User: The target is an MmyB-like transcription regulator ligand binding domain-containing protein from Microbacteriaceae.

Target sequence: MHDDEHRRDQRADLREMLDSWEGIPAFLRDKHLDIVAANGLARALSPAFNEGVNLARFAFIDAAVDRDDPNYPRAAGHVAAMLRESLDLHHEDDPFRDIVGELSAKSRDFATAWAEERPADNSGSVPFVTPVGRMQLNFQQLIVPGGSGDVLMVFRPADHSAQVALTRLAEVAAGASEA

Starting nanobody, numbered sequentially: QVQLQESGGGLVMTGGSLRLSCAVSGRTSRLLEMAWFRQAPGKEREFVSGMHVFKDKTYSADSVKDRFTISRDKTKNTVYLQMNSLKPEDTAVYYCAAFKGADPDGNYPPSDVDYWGQGTQVTVSS

Computed backbone of the complex, before any changes:
């Protein structure tokens, strides 16, 4: 009872923090990889980061993902590793069983990435295709204290070209909201 | 790593029943599928029955599907093969097998097995 209220308060505070960041795409995901909060720039970066989306389901079974992209295996590998690390750290519950069971049954890519047993990296580099073009971003995972399993994902441009593109994306996203 | 130890084999009369056990130890959270294989003298190792660790879904070879049932007790980290209505052609060494991956089509080729047990002999007499 008090733990749920504390978690809701913590998430509300983090949402305000994320919304105050104008140049830094960021989102909060839970232990099952559901997106629980995302700032405007994160939502502009990818439909994977909209609230309510599950990152693992998006990566492995969503029709919008181009799985023939040469960069897909690395990105998918990061997502599988995040899910596996979370399962190792937290009690197996029905949502974990549902997610892993569904993905291993529906996606050969998931079964392959899972069997490779890549360690989860707290940081890495991922390409994005956006309305303003491709950009390479470095991500950082930041563990939210308190044992909830919530993780803050933060992205930074990997190079100058990505910095320019990210600035343009932010301008486009801000202009769209004013229309 | 993962270690698998079979038990429960032995001599049984035609029509009898036997339950094989496979004790699973080590880093078992990484496994997606478990299976039983068997190898009769002079033959290749063949699939008997398999299951997904995270779903209530099992598969069996046609020759055993009405007679053999795979199951798992996750509190004991043990996989079972219940064998009923045994026939002399069921005589074989039975192997527990574990997979880090999964095949959405339900195929269980021996070459994809990541961990094998040592095997347990089942002999069905006339």
């Amino acid at each position: 009872m008090h733990d749920d209220e504390h978690r809701r308060d913590q998430r509300a505070d983090l949402r305000e923090m994320l919304d105050s960041w104008e140049g830094i795409p960021a989102f909060l995901r839970d232990k099952h990889l559901d997106i629980v909060a995302a700032n405007g720039l994160a939502r502009a970066l990818s439909p994977a980061f909209n609230e309510g989306v599950n990152l693992a389901r998006f990566a492995f079974i969503d029709a919008a993902v181009d799985r023939d992209d040469p960069n897909y295996p690395r990105a998918a590998g990061h997502v599988a590793a995040m899910l596996r690390e979370s399962l190792d750290l937290h009690h197996e519950d029905d949502p974990f069983r549902d997610i892993v069971g569904e993905l291993s049954a529906k996606s050969r890519d998931f079964a392959t990435a899972w069997a490779e047993e890549r360690p989860a990296d707290n940081s890495g580099s991922v390409p994005f295709v956006t309305p303003v073009g491709r950009m390479q971003l470095n991500f950082q995972q930041l563990i939210v204290p308190g044992g909830s399993g919530d993780v803050l994902m933060v992205f930074r441009p990997a190079d100058h070209s990505a910095q320019v593109a990210l600035t343009r994306l932010a301008e486009v996203a801000a202009g769209a909201s004013e229309a | 790593q993962v270690q698998l130890q079979e038990s429960g084999g032995g001599l049984v009369m035609t029509g009898g029943s036997l339950r094989l056990s496979c004790a699973v130890s080590g880093r078992t959270s990484r496994l997606l599928e478990m299976a039983w294989f068997r190898q009769a003298p002079g033959k290749e190792r063949e699939f008997v029955s398999g299951m997904h660790v995270f779903k209530d879904k099992t598969y069996s070879a046609d020759s055993v599907k009405d007679r053999f049932t795979i199951s798992r007790d996750k509190t004991k980290n043990t996989v079972y093969l219940q064998m009923n209505s045994l026939k002399p052609e069921d005589t074989a060494v039975y192997y527990c097998a574990a997979f880090k991956g999964a095949d959405p089509d339900g195929n269980y080729p021996p070459s994809d097995v990541d961990y094998w047990g040592q095997g347990t002999q089942v002999t069905v007499s006339s």

Reply: All structures and binding changes here are computational predictions, not experimental observations.

User: What does F54M+P104E do? In the binder's CDR2, F54 rests against target L87, E92, R97 and V100, while P104 in CDR3 meets target A105 and R108.

Reply: The mutant is predicted to bind worse and cannot be placed reliably. Losing either ring could cost packing, but their effects are not separated.

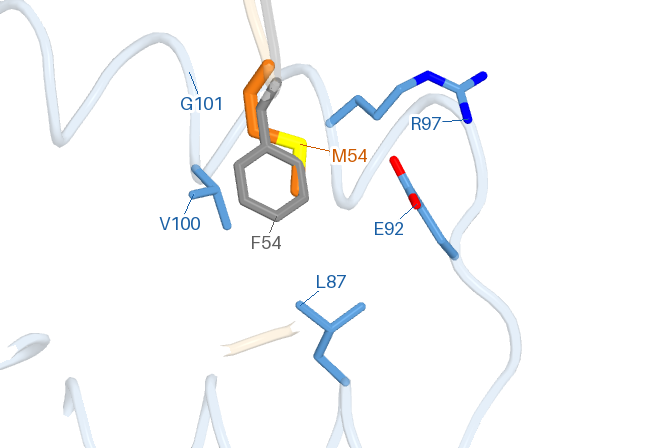
F54M near target L87, E92, R97 and V100, with the old side chain gray, the new orange and target residues blue. Only one of the repeated predictions is pictured each time, with dashes for its possible hydrogen bonds; the discussion ignores those that don't recur across predictions.

User: And R30L+G101I? R30 in CDR1 pairs with target D88, lies against R84 and E117, and makes a backbone hydrogen bond to W114. The binder's G101, in CDR3, grazes target A111 and A115.

Reply: Predicted binding is about the same, so the starting design remains the incumbent. Leucine cannot form a salt bridge, but the pose is too uncertain to show what might compensate.

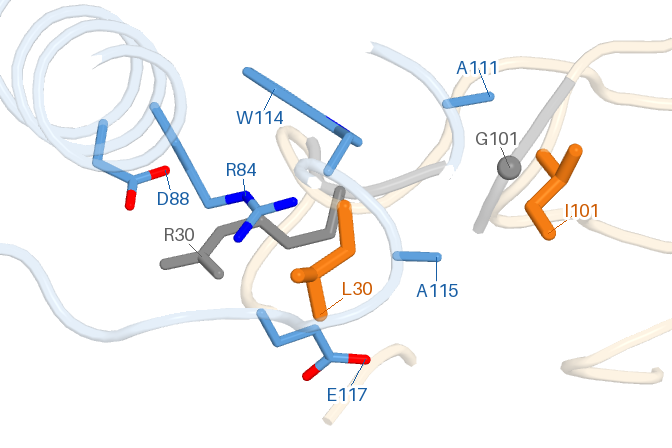
R30L+G101I with target D88, A111, W114 and A115.

User: K55 in CDR2 leans on the target's G101. What about K55G?

Reply: It makes little predicted difference. G55 only brushes target R97, and binder H52 loses its hydrogen bond to target S104. The lysine appears dispensable.

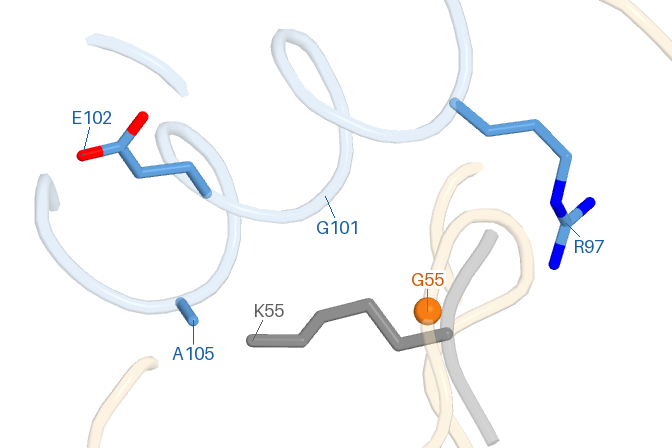
K55G beside target R97, G101 and A105.

User: How does S29V+R30S fare? Both CDR1 residues engage target D88, S29 through a hydrogen bond.

Reply: It is predicted to bind worse, with no dependable pose. Removing a hydroxyl and a positive charge together may leave that aspartate short of partners.

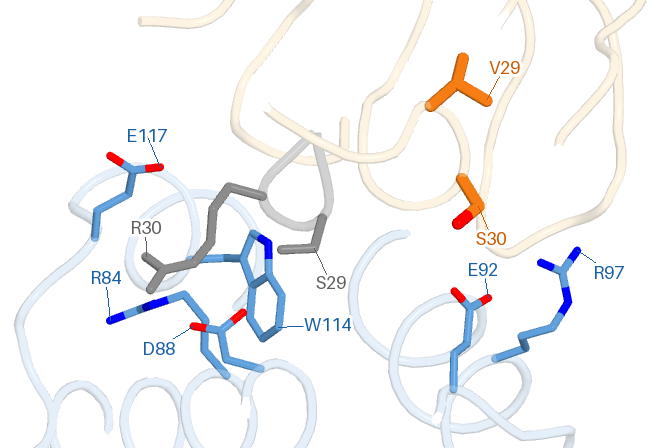
S29V+R30S laid onto the incumbent's pose, near target R84, D88 and W114.

User: What about F54V alone, where the ring meets target L87, E92, R97 and V100?

Reply: Predicted binding is worse, and the placement is uncertain. Valine is hydrophobic too, but probably cannot span the patch that phenylalanine covers.

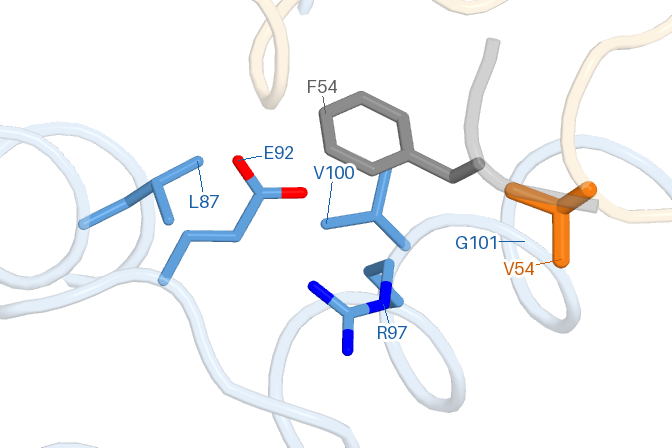
F54V facing target L87, R97 and V100.

User: And G101Y, at the binder glycine that skims target A111 and A115?

Reply: This mutant is expected to bind worse. No clear pose emerges, but a large ring may crowd the target helix or restrict the loop.

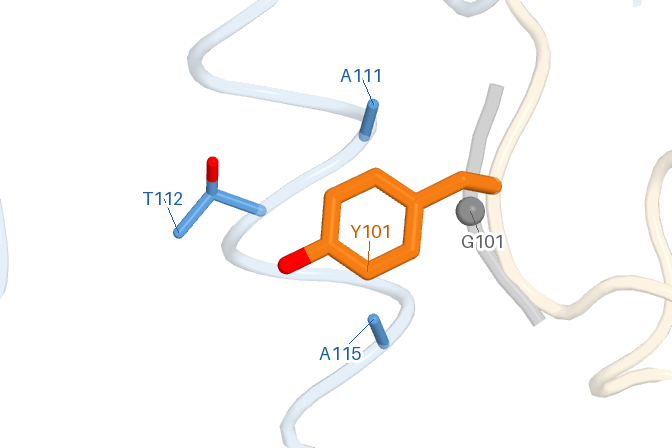
G101Y near target A111, T112 and A115.

User: What does G101F do beside those same alanines?

Reply: It too is predicted to bind worse, without a settled pose. That points to bulk or lost flexibility rather than tyrosine's hydroxyl.

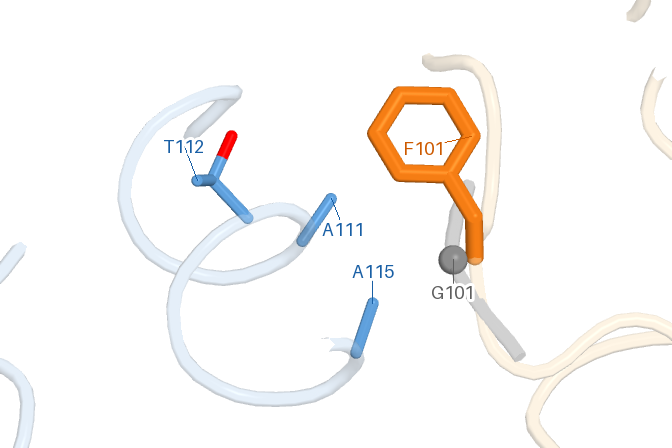
G101F near target A111, T112 and A115.

User: R27 in CDR1 forms a salt bridge with target D88. How about R27K?

Reply: The prediction is worse binding, with the pose unresolved. Charge alone seems insufficient, so arginine's reach and forked hydrogen-bonding tip may matter.

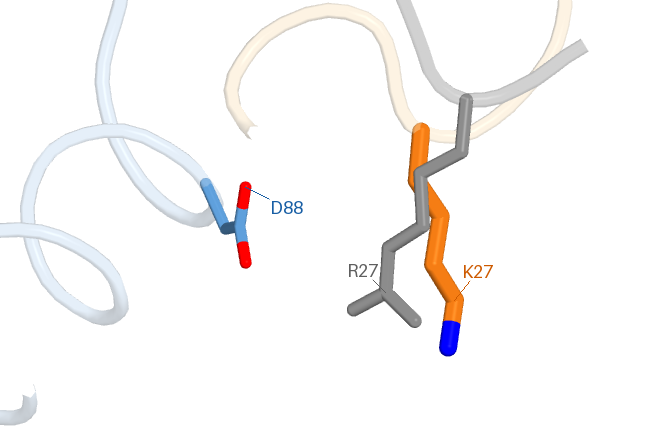
R27K and target D88.

User: And F54G+K100Y+D103Y? F54 covers the target's L87 patch. In CDR3, K100 touches target A115 and pairs with E117, while D103 pairs with target R108.

Reply: It is predicted to bind worse and has no trustworthy placement. Losing the ring could suffice, given F54V, so the cost of removing the charges is unknown.

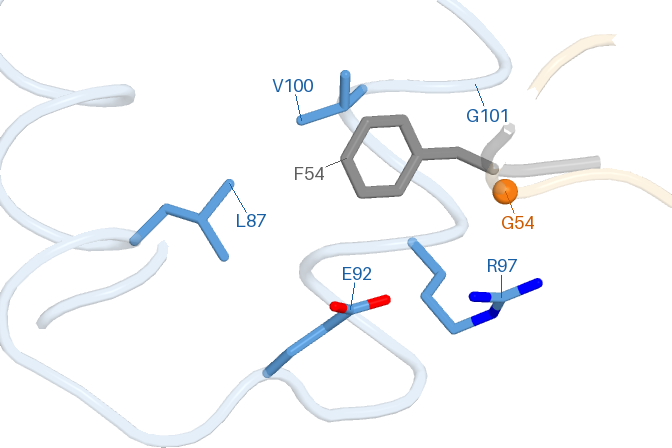
F54G laid onto the incumbent's pose, near target L87, R97 and V100.

User: What about S29T+K55Q+A102Q? S29 bonds to target D88, K55 meets target G101, and A102 in CDR3 lightly touches target S104 and A111.

Reply: The mutant is predicted to bind better and becomes the incumbent. Both glutamines hydrogen-bond to target S104, replacing the bond from binder H52, and Q55 lies against target G101 and A105. T29 has no lasting contact, while binder R30 shifts from target E117 toward L87. Neutral amides plausibly suit the serine, though no mutation is isolated.

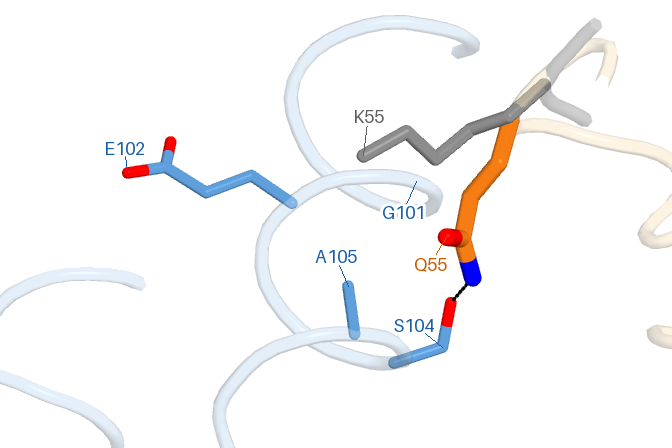
K55Q with target G101, S104 and A105.

User: And E33Q+H52R, in CDR1 and CDR2? Neither residue holds a steady target contact in this incumbent.

Reply: Predicted binding is better, and both mutations are kept. Neither new residue engages the target. Elsewhere, binder R27 regains its salt bridge with target D88, and T29 takes over from R30 against target L87. The effect may be indirect, through loop shape or overall charge.

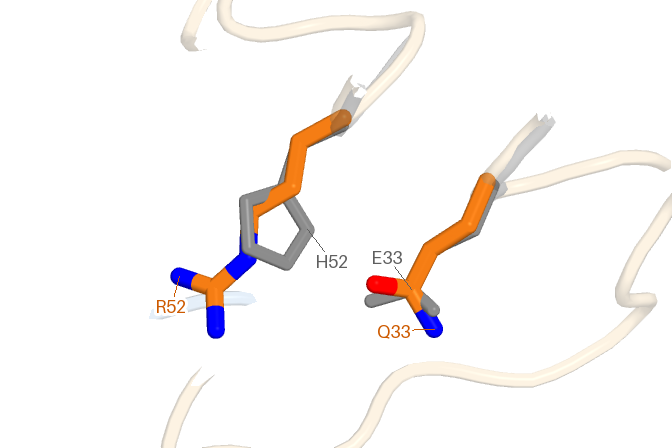
E33Q+H52R, with no target residue close enough to draw.

User: L32 in CDR1 sits against target S104, A111 and W114. What does L32H do?

Reply: It is predicted to bind far worse. The pose is doubtful, but a flat, polar ring probably fits this largely nonpolar spot less well than leucine.

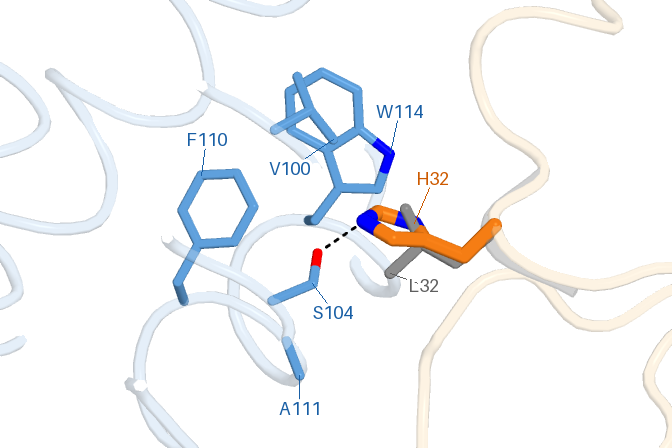
L32H among target S104, A111 and W114.

User: How about Q55I+G101I? Q55 hydrogen-bonds to target S104 and the backbone of target G101. The binder's own G101 just reaches target A115.

Reply: Far worse binding is predicted, with no reliable pose. Isoleucine cannot make glutamine's side-chain bonds, though K55G was tolerated, so awkward bulk at either position may matter more.

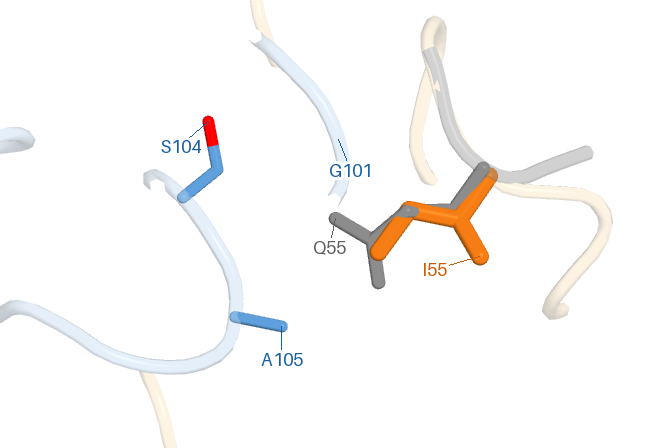
Q55I beside target G101, S104 and A105.

User: And L31F+D112N, in CDR1 and CDR3? Neither residue consistently touches the target.

Reply: This pair is predicted to bind better and joins the incumbent, still without direct contacts. Binder R30 leaves target R84, perhaps easing repulsion between the arginines. Binder Q55 gains packing against target A105 but loses its backbone bond to target G101. Which mutation helps is unclear.

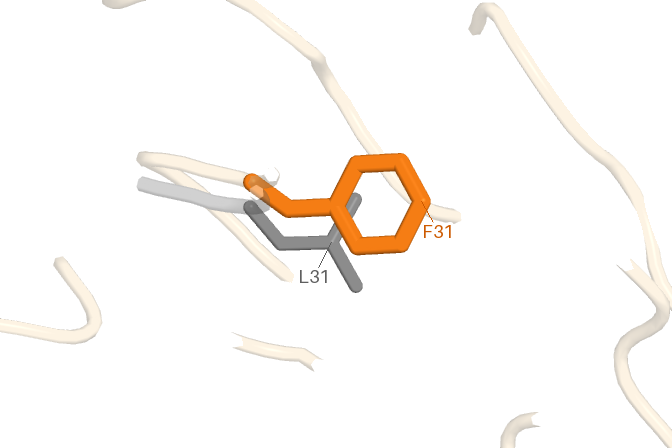
L31F, with no target residue within drawing range.

User: What about R30Y+L32F+F54I? R30 binds target D88 and W114, L32 meets target S104, A111 and W114, and F54 covers target L87, R97 and V100.

Reply: The mutant is predicted to bind far worse and cannot be positioned with confidence. All the new residues can pack, which suggests that shape or charge matters beyond hydrophobicity.

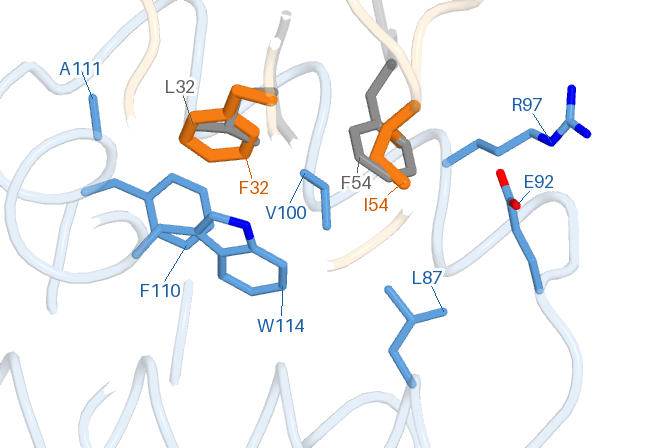
L32F+F54I with target L87, V100, A111 and W114.

User: And R30Q+K100W+Q102N? R30 and K100 form salt bridges with target D88 and E117, respectively. Q102 rests on target S104 and bonds to its backbone.

Reply: Predicted binding is far worse. Q30 and W100 still reach those acids, but through hydrogen bonds, and the shorter N102 keeps its backbone bond while losing its packing. Giving up the charge pairs is a plausible cause, though the mutations are not separated.

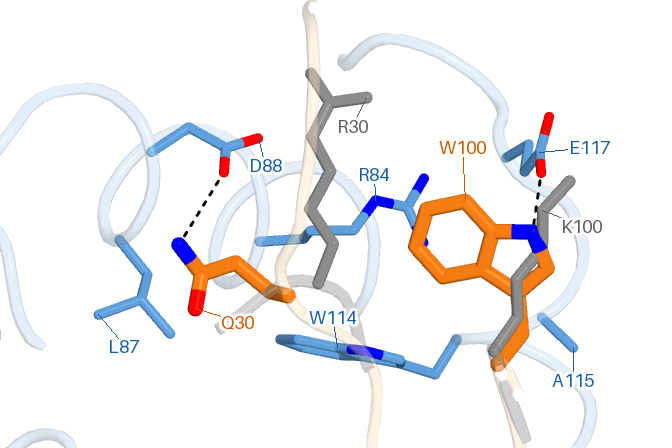
R30Q+K100W with target D88, W114, A115 and E117.

User: How does L32Y+Q55L fare? L32 nestles by target A111 and W114, while Q55 touches target G101 and A105 and bonds to S104.

Reply: It is expected to bind far worse, with an uncertain pose. As with L32H, a ring at 32 may fit poorly, so Q55L's share is unknown.

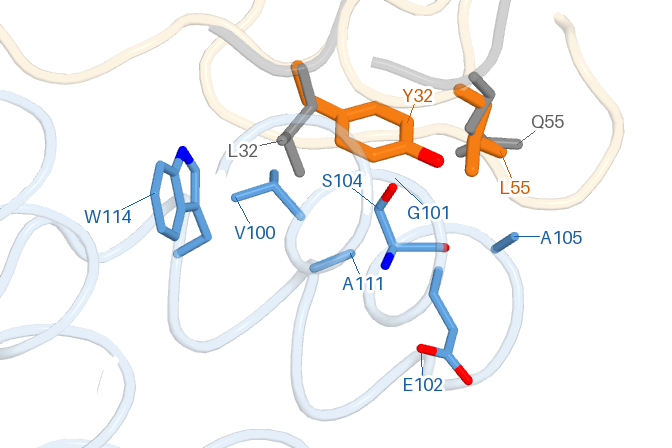
L32Y+Q55L laid onto the incumbent's pose, near target G101, S104, A111 and W114.

User: What about T28I? This CDR1 threonine has no persistent target contact.

Reply: It is predicted to bind better and is carried forward. I28 makes no steady contact either, and binder Q55 loses its hold on target S104 and A105. The contacts do not explain the gain.

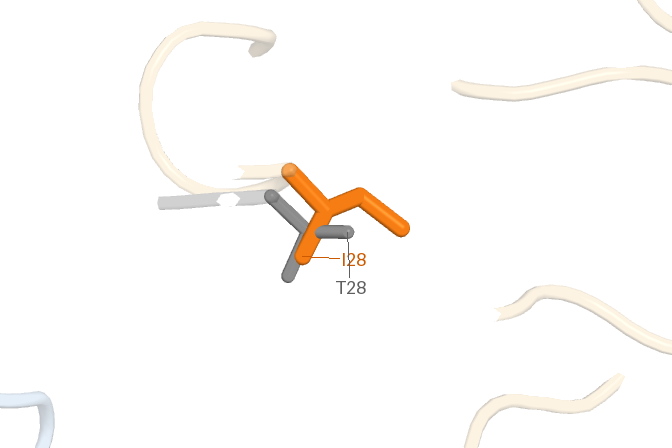
T28I, with no target residue near enough to show.

User: Which design is best overall?

Reply: The incumbent carrying T28I+S29T+L31F+E33Q+H52R+K55Q+A102Q+D112N is predicted to bind far better than the start, with a confidently modelled interface.

Final sequence: QVQLQESGGGLVMTGGSLRLSCAVSGRITRFLQMAWFRQAPGKEREFVSGMRVFQDKTYSADSVKDRFTISRDKTKNTVYLQMNSLKPEDTAVYYCAAFKGQDPDGNYPPSNVDYWGQGTQVTVSS

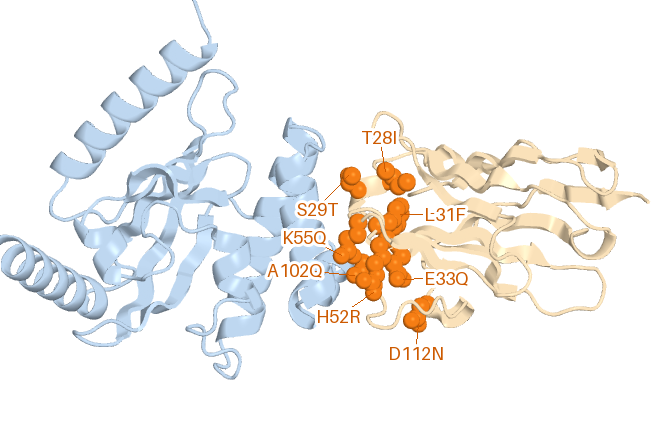
The final complex, with the target pale blue, the binder pale orange and side chains differing from the start as orange spheres.

User: What does this target want from a binder?

Reply: The predictions favor leucine at binder position 32, against target S104, A111 and W114, and phenylalanine at 54, across target L87, R97 and V100. Binder T29 adds packing on target L87.

They also favor positive side chains facing the target's acids. In the final model, binder R27 contacts target D88, R30 and K100 pair with target E117, and framework R72 pairs with target E92. Of these, only R27 is tested alone.

Glutamines at binder 55 and 102 appear to suit the helix around target G101 and S104, although Q55's hydrogen bonds seem optional. Positions without direct contacts are worth exploring too, since several predicted gains arise there.

The predictions argue against rings at binder 32 or 101, smaller residues at 54 and lysine at 27. Less certainly, they disfavor branched hydrophobic residues at 55 and removing the charges at 30 and 100 together.